# Minibinder substitutions at an acetyltransferase interface

The target was an acetyltransferase from Chloroflexota.

Target sequence: MIAEVVIRPMTPADVAEAKLMMLTVSAGIFAPHHPAAAFINHYGPALGDVDDFQRHYGPPGGLFLVATDGATIIGTGAMRRLDDATAELRRMWLLPAYHGRGIGYRLIQELFTFARAAGYRRVRLSTSNVQQQAIRFYERLGFYRIPRYRETDDEVFMEIGLGSGE

Starting binder: SEKISAETFAKLLRRLMKRVPKEKAADVLIIIIKGVDDSEHLVEIYFYVLQSGLFSREEIRELAAALRETSDFSDYIRKKFLSN

Predicted structure:
């Protein structure tokens, strides 16, 4: 029997493996030839929001999901509050071996369901301009480009409306 | 003896794995994992497995389990990522 991928809320016990998975995927995109330990030391501190995921992504305004294949975390996705009408999609990562199986779509649809139930009218995201495949995925879902809403370099900012009246 | 750097280990690993037939790659890595006693080298193997695109879902589960079974890898992850 082939094990099914399970999508569920993150728990404190998941944090270490989730961070390792995110660093592994991001290193493959941004620094594929750098030593892993060096990448972890340099970029791991940028994951402080994952360390404190309950504060940044906890109820009522947020949600942090993991996708698991057996004991292995193979994907993540999170939603947090920007304001009463706007949520932000964050920490969307998926191991390359799991692409093309609809798992990214399942993650984002659960997050949209949450965002609608929480009363948000729109979802925003930012992503590196290097991540063209992700940008096209978001465009196919109906995201459109917007001006930046925070100070970052080389990122694309996008938005989608969640209901009538956009 | 002197430990080789994580960078040198990663380069040697990639060179070795290019010579290994694809169908043997997971078995060879399990042998390597059991023989490596450096936590940073084990993390390099982890990155290689998950980034390379060479391994099936079943092989990724098997290799990740083999890594988690080593105390050096588990201790590294606990030390690096868990708050105390």
């Amino acid at each position: 029997m082939i094990a099914e991928v399970v999508i569920r809320p993150m728990t404190p016990a998941d944090v270490a493996e989730a961070k390792l998975m995110m660093l592994t995927v991001s290193a493959g995109i941004f620094a594929p030839h750098h030593p892993a330990a060096a990448f972890i030391n340099h970029y791991g501190p940028a994951l402080g929001d994952v360390d404190d995921f309950q504060r940044h992504y906890g109820p009522p305004g947020g949600l942090f999901l993991v996708a698991t294949d057996g004991a292995t975390i193979i994907g993540t996705g999170a939603m947090r509050r920007l304001d009463d009408a706007t949520a932000e999609l964050r920490r969307m990562w998926l191991l390359p071996a799991y692409h093309g199986r609809g798992i990214g779509y399942r993650l984002i649809q659960e997050l949209f369901t949450f965002a609608r139930a929480a009363g948000y009218r729109r979802v925003r995201l930012s992503t590196s301009n290097v991540q063209q495949q992700a940008i096209r995925f978001y465009e196919r879902l109906g995201f459109y480009r917007i001006p930046r809403y925070r100070e970052t370099d080389d990122e694309v900012f996008m938005e989608i409306g969640l209901g009538s009246g956009e | 003896s002197e430990k080789i750097s994580a960078e040198t280990f990663a380069k040697l690993l990639r060179r070795l794995m290019k010579r290994v037939p694809k169908e043997k790659a997971a078995d060879v890595l399990i042998i390597i994992i059991k023989g490596v006693d450096d936590s940073e080298h084990l993390v390099e193997i982890y990155f290689y497995v998950l980034q390379s695109g060479l391994f099936s879902r079943e092989e990724i589960r098997e290799l990740a389990a083999a890594l988690r079974e080593t105390s050096d890898f588990s201790d590294y992850i606990r030390k690096k990522f868990l708050s105390n």

All structures and binding outcomes here were computed, and none was tested by experiment.

## Contacts along helices 3, 4 and 5

Round 1 changed the binder by E to D at position 44, F to W at 73 and L to F at 82. E44 had touched target P35 and hydrogen-bonded to the A36 backbone, while F73 and L82 met target L20 and A16, respectively. Predicted binding fell sharply against the starting design, which remained the baseline. D44 kept the hydrogen bond but lost P35, perhaps through shorter reach. F82 added target K19, L23 and I40, so extra contacts alone did not ensure improvement.

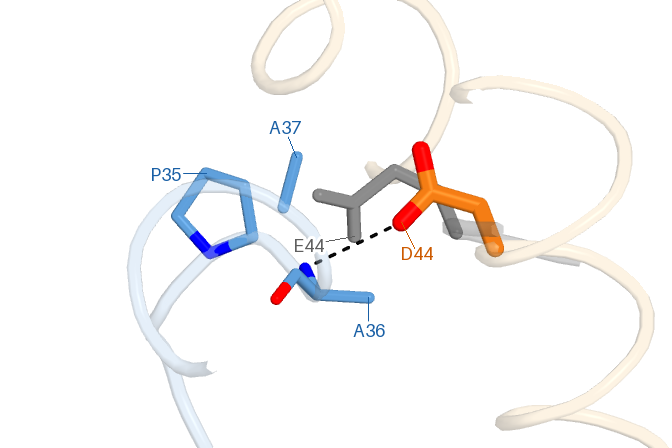
E to D at position 44 near target P35, A36 and A37, with the old side chain gray, the new one orange and target residues blue. Only one of the repeated predictions is pictured each time, with dashes for its possible hydrogen bonds; the description keeps to bonds found in a majority of the models.

Round 2 combined E to A at position 7, Y to E at 46, R to H at 68 and F to Y at 81. E7 had touched target P35 and R68 target A71, while Y46 and F81 lay against the target helix bearing L20. The computed outcome was strongly negative, and no reliable pose emerged. Placing a charge beside that leucine was one possible cause.

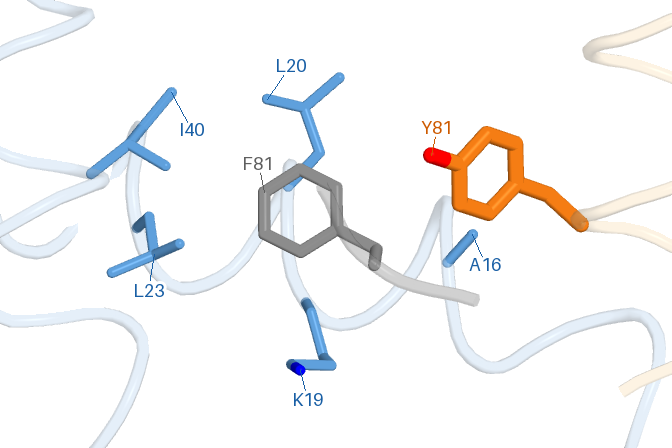
F to Y at position 81, overlaid on the earlier pose, with target A16, K19, L20, L23 and I40.

Round 3 tried Y to V at position 46, E to D at 58 and Y to H at 76. Y46 had covered target L20 and T24, E58 had no steady partner, and Y76 grazed target A37 and I40. With these substitutions in place, expected affinity was much lower. The binder could not be placed with confidence; valine may have been too short to replace the ring.

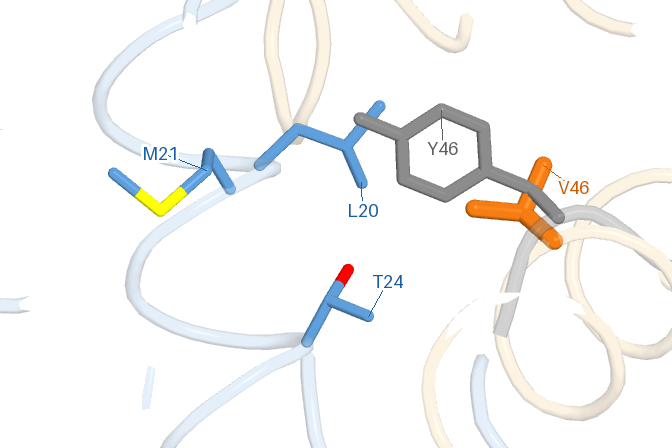
Y to V at position 46, overlaid on the earlier pose, with target L20, M21 and T24.

Round 4 made E to F at position 58, I to Y at 77 and L to I at 82. E58 had no lasting contact, I77 met target A16 and L20, and L82 shared A16. The set appeared to leave predicted affinity lower. Y77 added target E17, I82 kept A16 and F58 found no partner, so the contacts did not explain the decline.

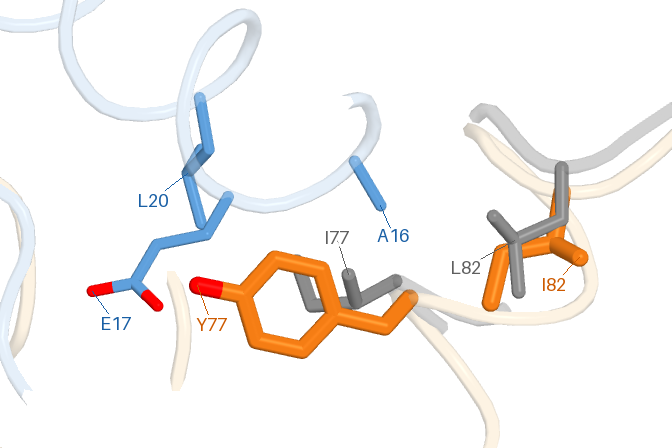
I to Y at position 77 and L to I at 82, with target A16, E17 and L20.

Round 5 introduced R to P at position 57, Y to F at 76 and F to L at 81. R57 had bonded to the target's A3 backbone, paired with D69 and touched Y98, close to the target's positively charged R101. Y76 grazed target A37 and I40, and F81 met target A16, K19, L20, L23 and I40. Modelled binding rose greatly, and this became the baseline.

P57 rested against target Y98 and R101, F76 settled onto A37 and I40, and L81 lost L23 but gained a hydrogen bond from its backbone to K19. Relief of charge repulsion and a closer fit of helix 5 were both plausible, though their contributions could not be separated.

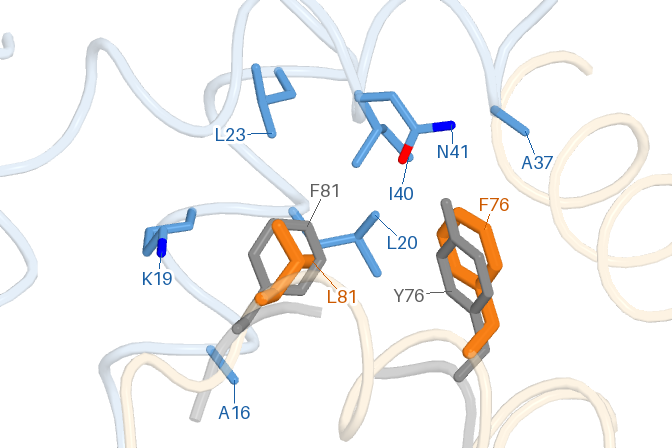
F to L at position 81 and Y to F at 76, with target K19, L20, A37 and I40.

## The aromatic residues of helix 3 and their surroundings

Round 6 tested E to V at position 40, F to L at 47 and F to W at 76. E40 had touched target A37, F47 spanned target T24, A27, A36 and I40, and F76 met A37 and I40. Against the new baseline, the computed result was strongly unfavorable. L47 lost target A27 and I40, and W76 lost A37, suggesting that these nonpolar replacements had the wrong shapes.

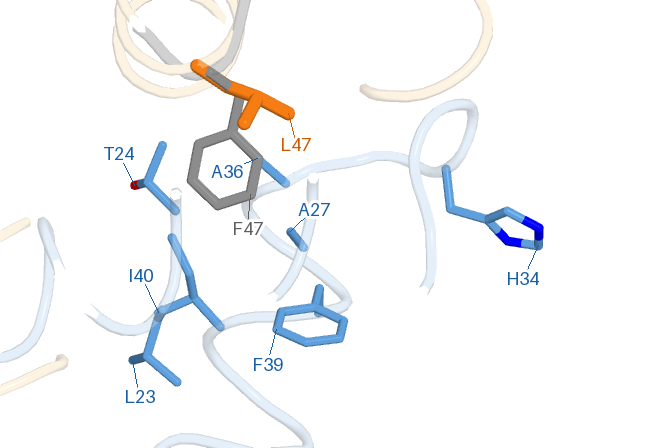
F to L at position 47, with target T24, A27, A36 and I40.

Round 7 brought Y to R at position 46, L to F at 50 and L to M at 82. Y46 had contacted target L20 and T24, L50 target T24 and L95, and L82 target A16. Once these were in, predicted affinity was far lower. R46 hydrogen-bonded to T24, and F50 exchanged T24 for target T72. Binder R68 lost its salt bridge to target E17 and binder K80 its bond to target N41, possibly because the larger side chains shifted the fit.

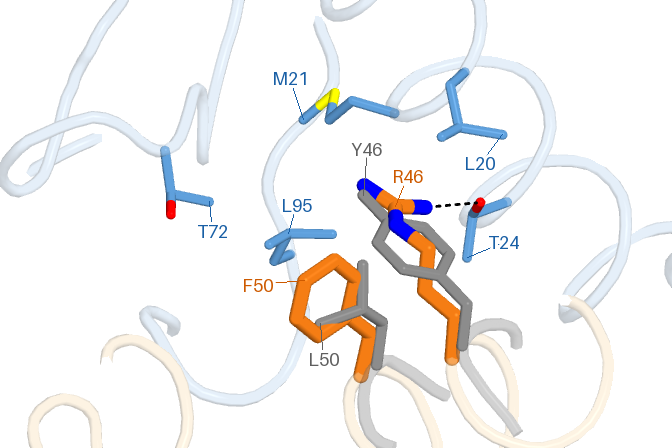
L to F at position 50 and Y to R at 46, with target L20, T24, T72 and L95.

Round 8 combined Y to E at position 46, L to F at 50, I to F at 77 and K to E at 80. The first three sites had together covered target L20, T24 and L95, while K80 hydrogen-bonded to target N41. This seemed to leave modelled affinity much lower, with no dependable pose. As in round 2, glutamate may have suited the surface around L20 poorly.

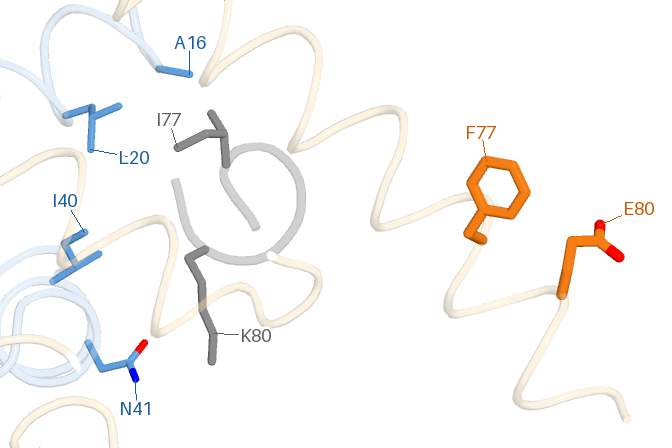
K to E at position 80 and I to F at 77, overlaid on the earlier pose, with target A16, L20, I40 and N41.

Round 9 made E to Y at position 44, R to K at 61, K to Q at 80 and L to M at 81. The old residues had made polar contacts with target A36, D69, N41 and K19, respectively. Predicted binding dropped steeply from the baseline. K61 and M81 preserved their interactions, whereas Y44 and Q80 only brushed their partners, making those lost hydrogen bonds the likelier cause.

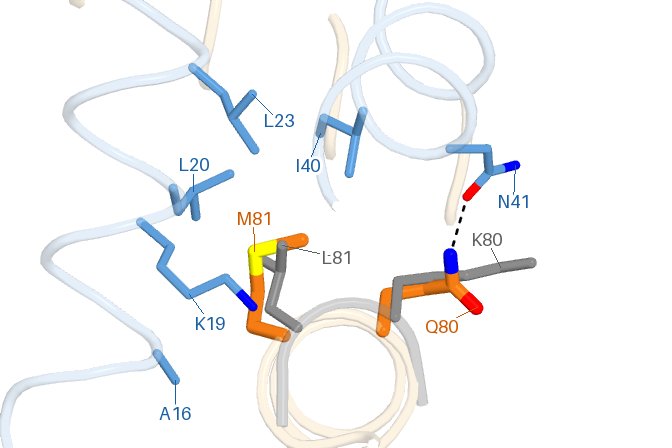
L to M at position 81 and K to Q at 80, with target K19, L23, I40 and N41.

Round 10 tried E to Q at position 7, R to M at 14 and F to Y at 47. E7 had touched target P35, R14 had no steady partner, and F47 sat among target T24, A27, A36 and I40. The calculation came out strongly negative for binding. Q7 kept P35, M14 stayed unengaged, and Y47 traded I40 for target G28. Binder Q51 lost its packing against T24 and G28, perhaps disturbed by the added hydroxyl.

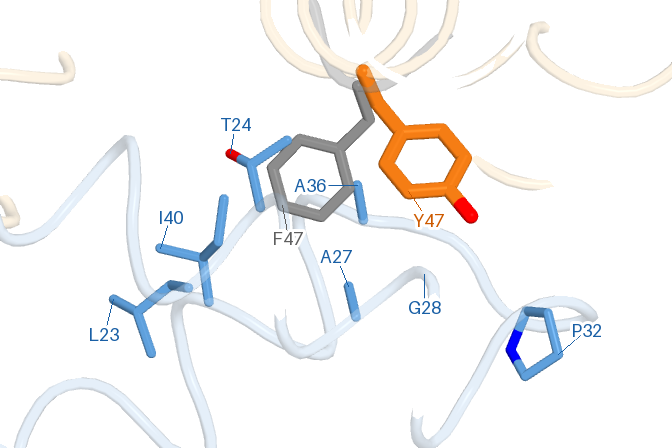
F to Y at position 47, with target T24, A27, G28, A36 and I40.

Round 11 introduced A to V at position 6, E to S at 40 and L to W at 81. A6 had no stable contact, E40 touched target A37, and L81 met target A16, K19, L20 and I40. With these in the sequence, expected affinity was far lower. V6 reached target P35, but S40 scarcely met A37, and W81 retained only A16 and lost the backbone hydrogen bond. Tryptophan was probably too bulky there.

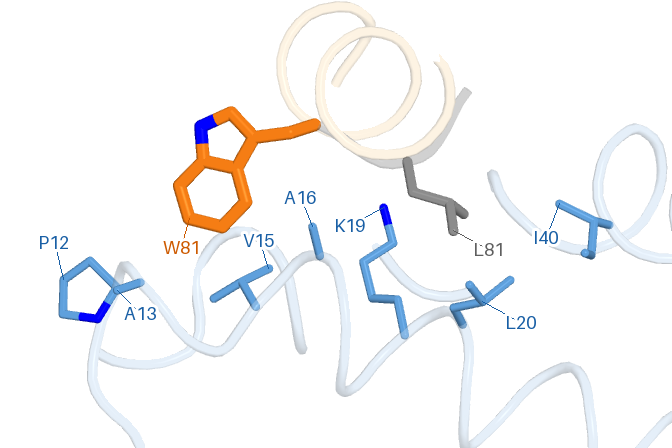
L to W at position 81, with target A16, K19, L20 and I40.

Round 12 tested E to D at position 7, F to Q at 47 and A to I at 64. E7 had met target P35, F47 target T24, A27, A36 and I40, and A64 had skimmed target T72. Predicted affinity appeared lower. D7 and I64 kept the same contacts, while Q47 lost A27 and I40. Losing the ring probably mattered, although the decline was milder than in the sets containing L47 or Y47.

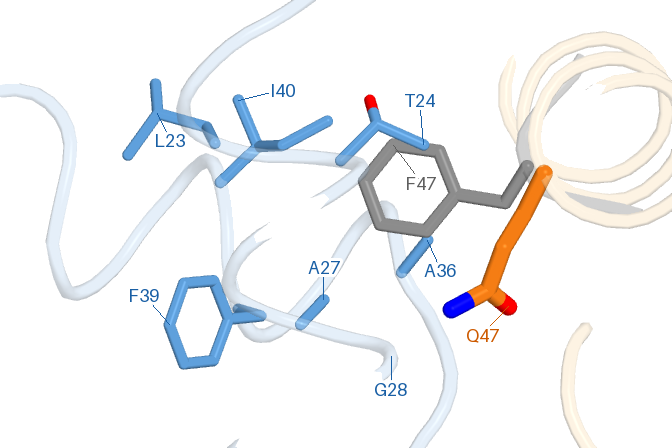
F to Q at position 47, with target T24, A27, A36 and I40.

## Polar positions and their nonpolar neighbors

Round 13 made E to Y at position 40, E to L at 44 and Q to V at 51. E40 had touched target A37, while E44 and Q51 hydrogen-bonded to the target backbone at A36 and T24. Modelled binding fell far below the baseline, and no convincing complex emerged. Leucine's side chain could not replace the hydrogen bond of E44, which may have contributed.

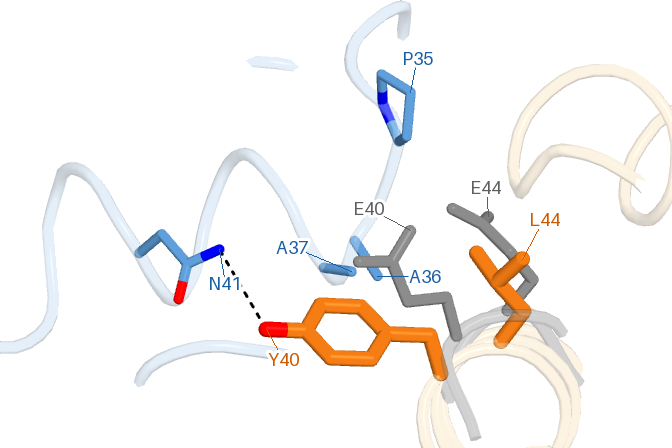
E to L at position 44 and E to Y at 40, with target P35, A36, A37 and N41.

Round 14 combined Y to F at position 46, R to E at 68 and F to I at 73. Both rings had contacted target L20, and R68 had a salt bridge to target E17 and a hydrogen bond to target T72. The computed effect was strongly negative, leaving the pose uncertain. Charge reversal near E17 was a plausible cause, so the value of the Y46 hydroxyl remained unresolved.

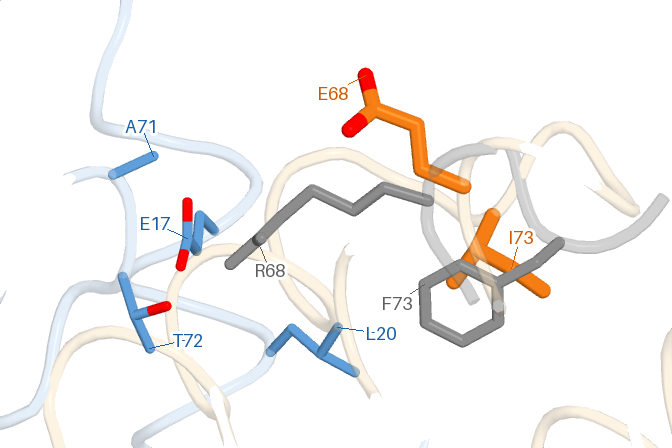
R to E at position 68 and F to I at 73, overlaid on the earlier pose, with target E17, L20, A71 and T72.

Round 15 tried E to D at position 40, F to L at 47 and F to M at 73. E40 had met target A37, F47 the target patch around A27 and A36, and F73 target L20. After these substitutions, predicted affinity was much lower. No trustworthy pose was found; removing both rings may have weakened nonpolar packing.

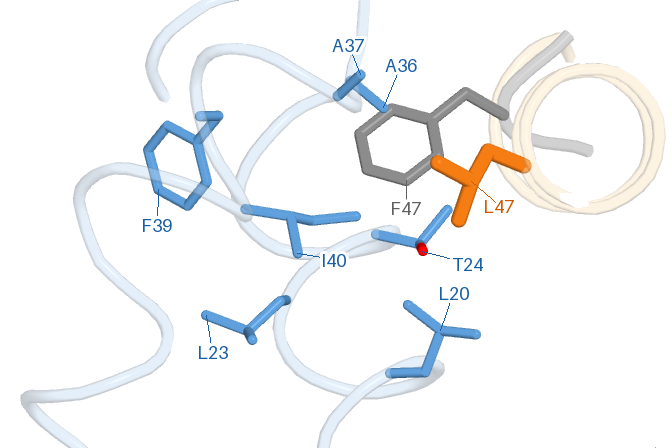
F to L at position 47, with target L23, T24, A36 and I40.

Round 16 introduced Y to T at position 46, F to Y at 47, P to Q at 57 and L to N at 81. Y46, F47 and L81 had lined the target helix carrying L20 and T24, and P57 touched target Y98 and R101. The set seemed to leave expected affinity far lower. Placement was unreliable, perhaps because several packing sites became more polar at once.

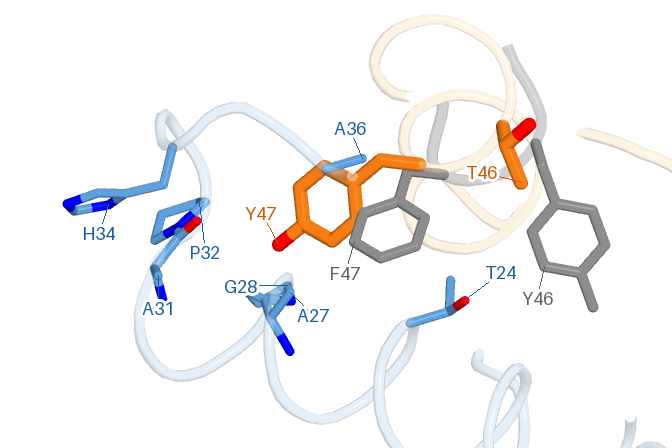
F to Y at position 47 and Y to T at 46, overlaid on the earlier pose, with target T24, A27, G28 and A36.

## The ends of helix 3 and nearby helices

Round 17 made E to W at position 40, Q to M at 51 and R to V at 61. E40 had touched target A37, Q51 met target G28 and bonded to the T24 backbone, and R61 formed a salt bridge with target D69. Predicted binding went up, and all three substitutions entered the baseline.

W40 extended to target N41, M51 lay against target V25, G28 and P96, and V61 still touched D69. Broader packing may have outweighed the lost polar bonds and the loss of contact between target I40 and binder F47 and F76.

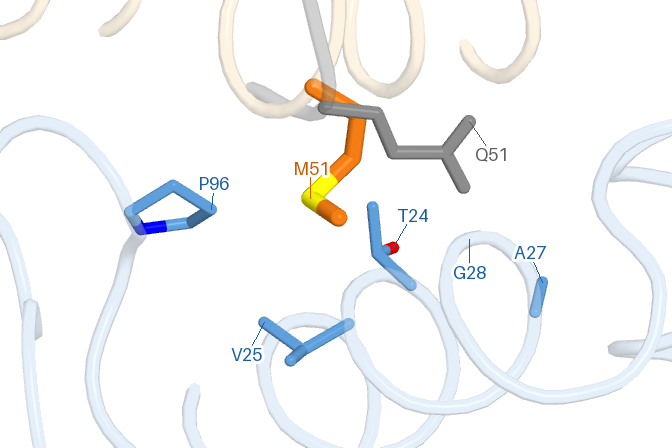
Q to M at position 51, with target T24, V25, G28 and P96.

Round 18 tested K to T at position 3, I to E at 4, L to V at 50 and E to D at 58. K3 and I4 had no steady partners, L50 met target T24 and L95, and E58 grazed target M1. The computed outcome was positive for binding, and the set was kept.

T3 now contacted target A37, A38 and N41, V50 retained only L95, and E4 and D58 gained nothing. Binder W40 reached target I40, and binder Y46 reached target M21. The new helix 1 contact and a smaller residue at 50 may have allowed closer seating, though neither was tested alone.

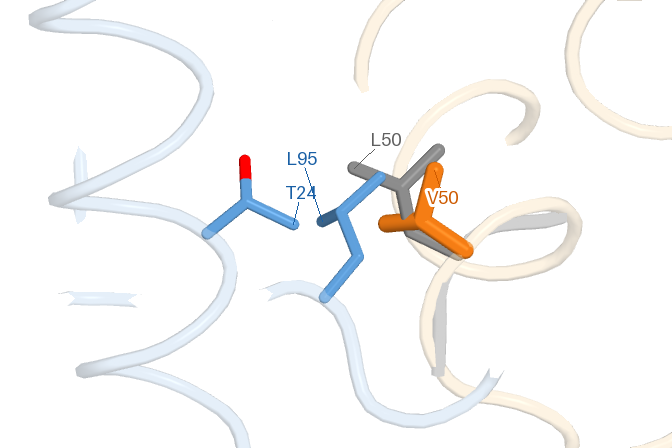
L to V at position 50, with target T24 and L95.

## The whole interface

The best design carried the substitutions from rounds 5, 17 and 18. It had a confidently modelled interface and was predicted to bind far better than the start.

Final binder: SETESAETFAKLLRRLMKRVPKEKAADVLIIIIKGVDDSWHLVEIYFYVVMSGLFSPDEIVELAAALRETSDFSDFIRKKLLSN

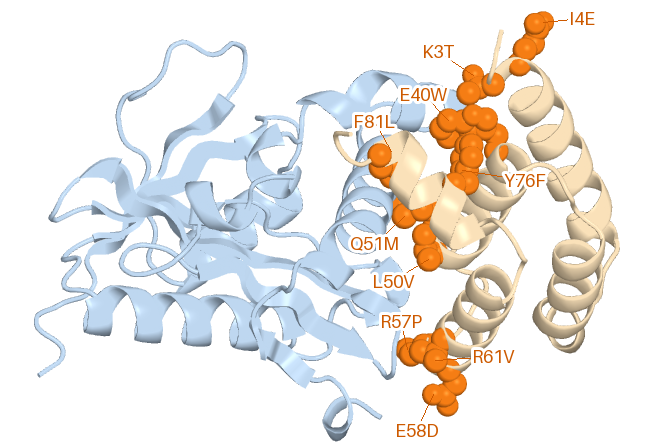
The final complex, with the target pale blue, the binder pale orange and side chains that differ from the start as orange spheres.

The predictions favored a largely nonpolar binder face against the target helix spanning A16 to G28: aromatic Y46, F47 and F73, with aliphatic I77, L81 and L82. Around it, they favored small T3 and broad W40 near target A37, and E44 accepting hydrogen bonds from the target backbone. Compact V50 and flexible M51 suited the region around target L95 and P96, with uncharged P57 beside target R101 and V61 against target D69.

Because substitutions always came in groups, these individual preferences remained inferences. The predictions disfavored every set that replaced binder E44, Y46, F47 or F73, as well as those placing phenylalanine at 50, tryptophan or a polar residue at 81, or a negative charge at 68.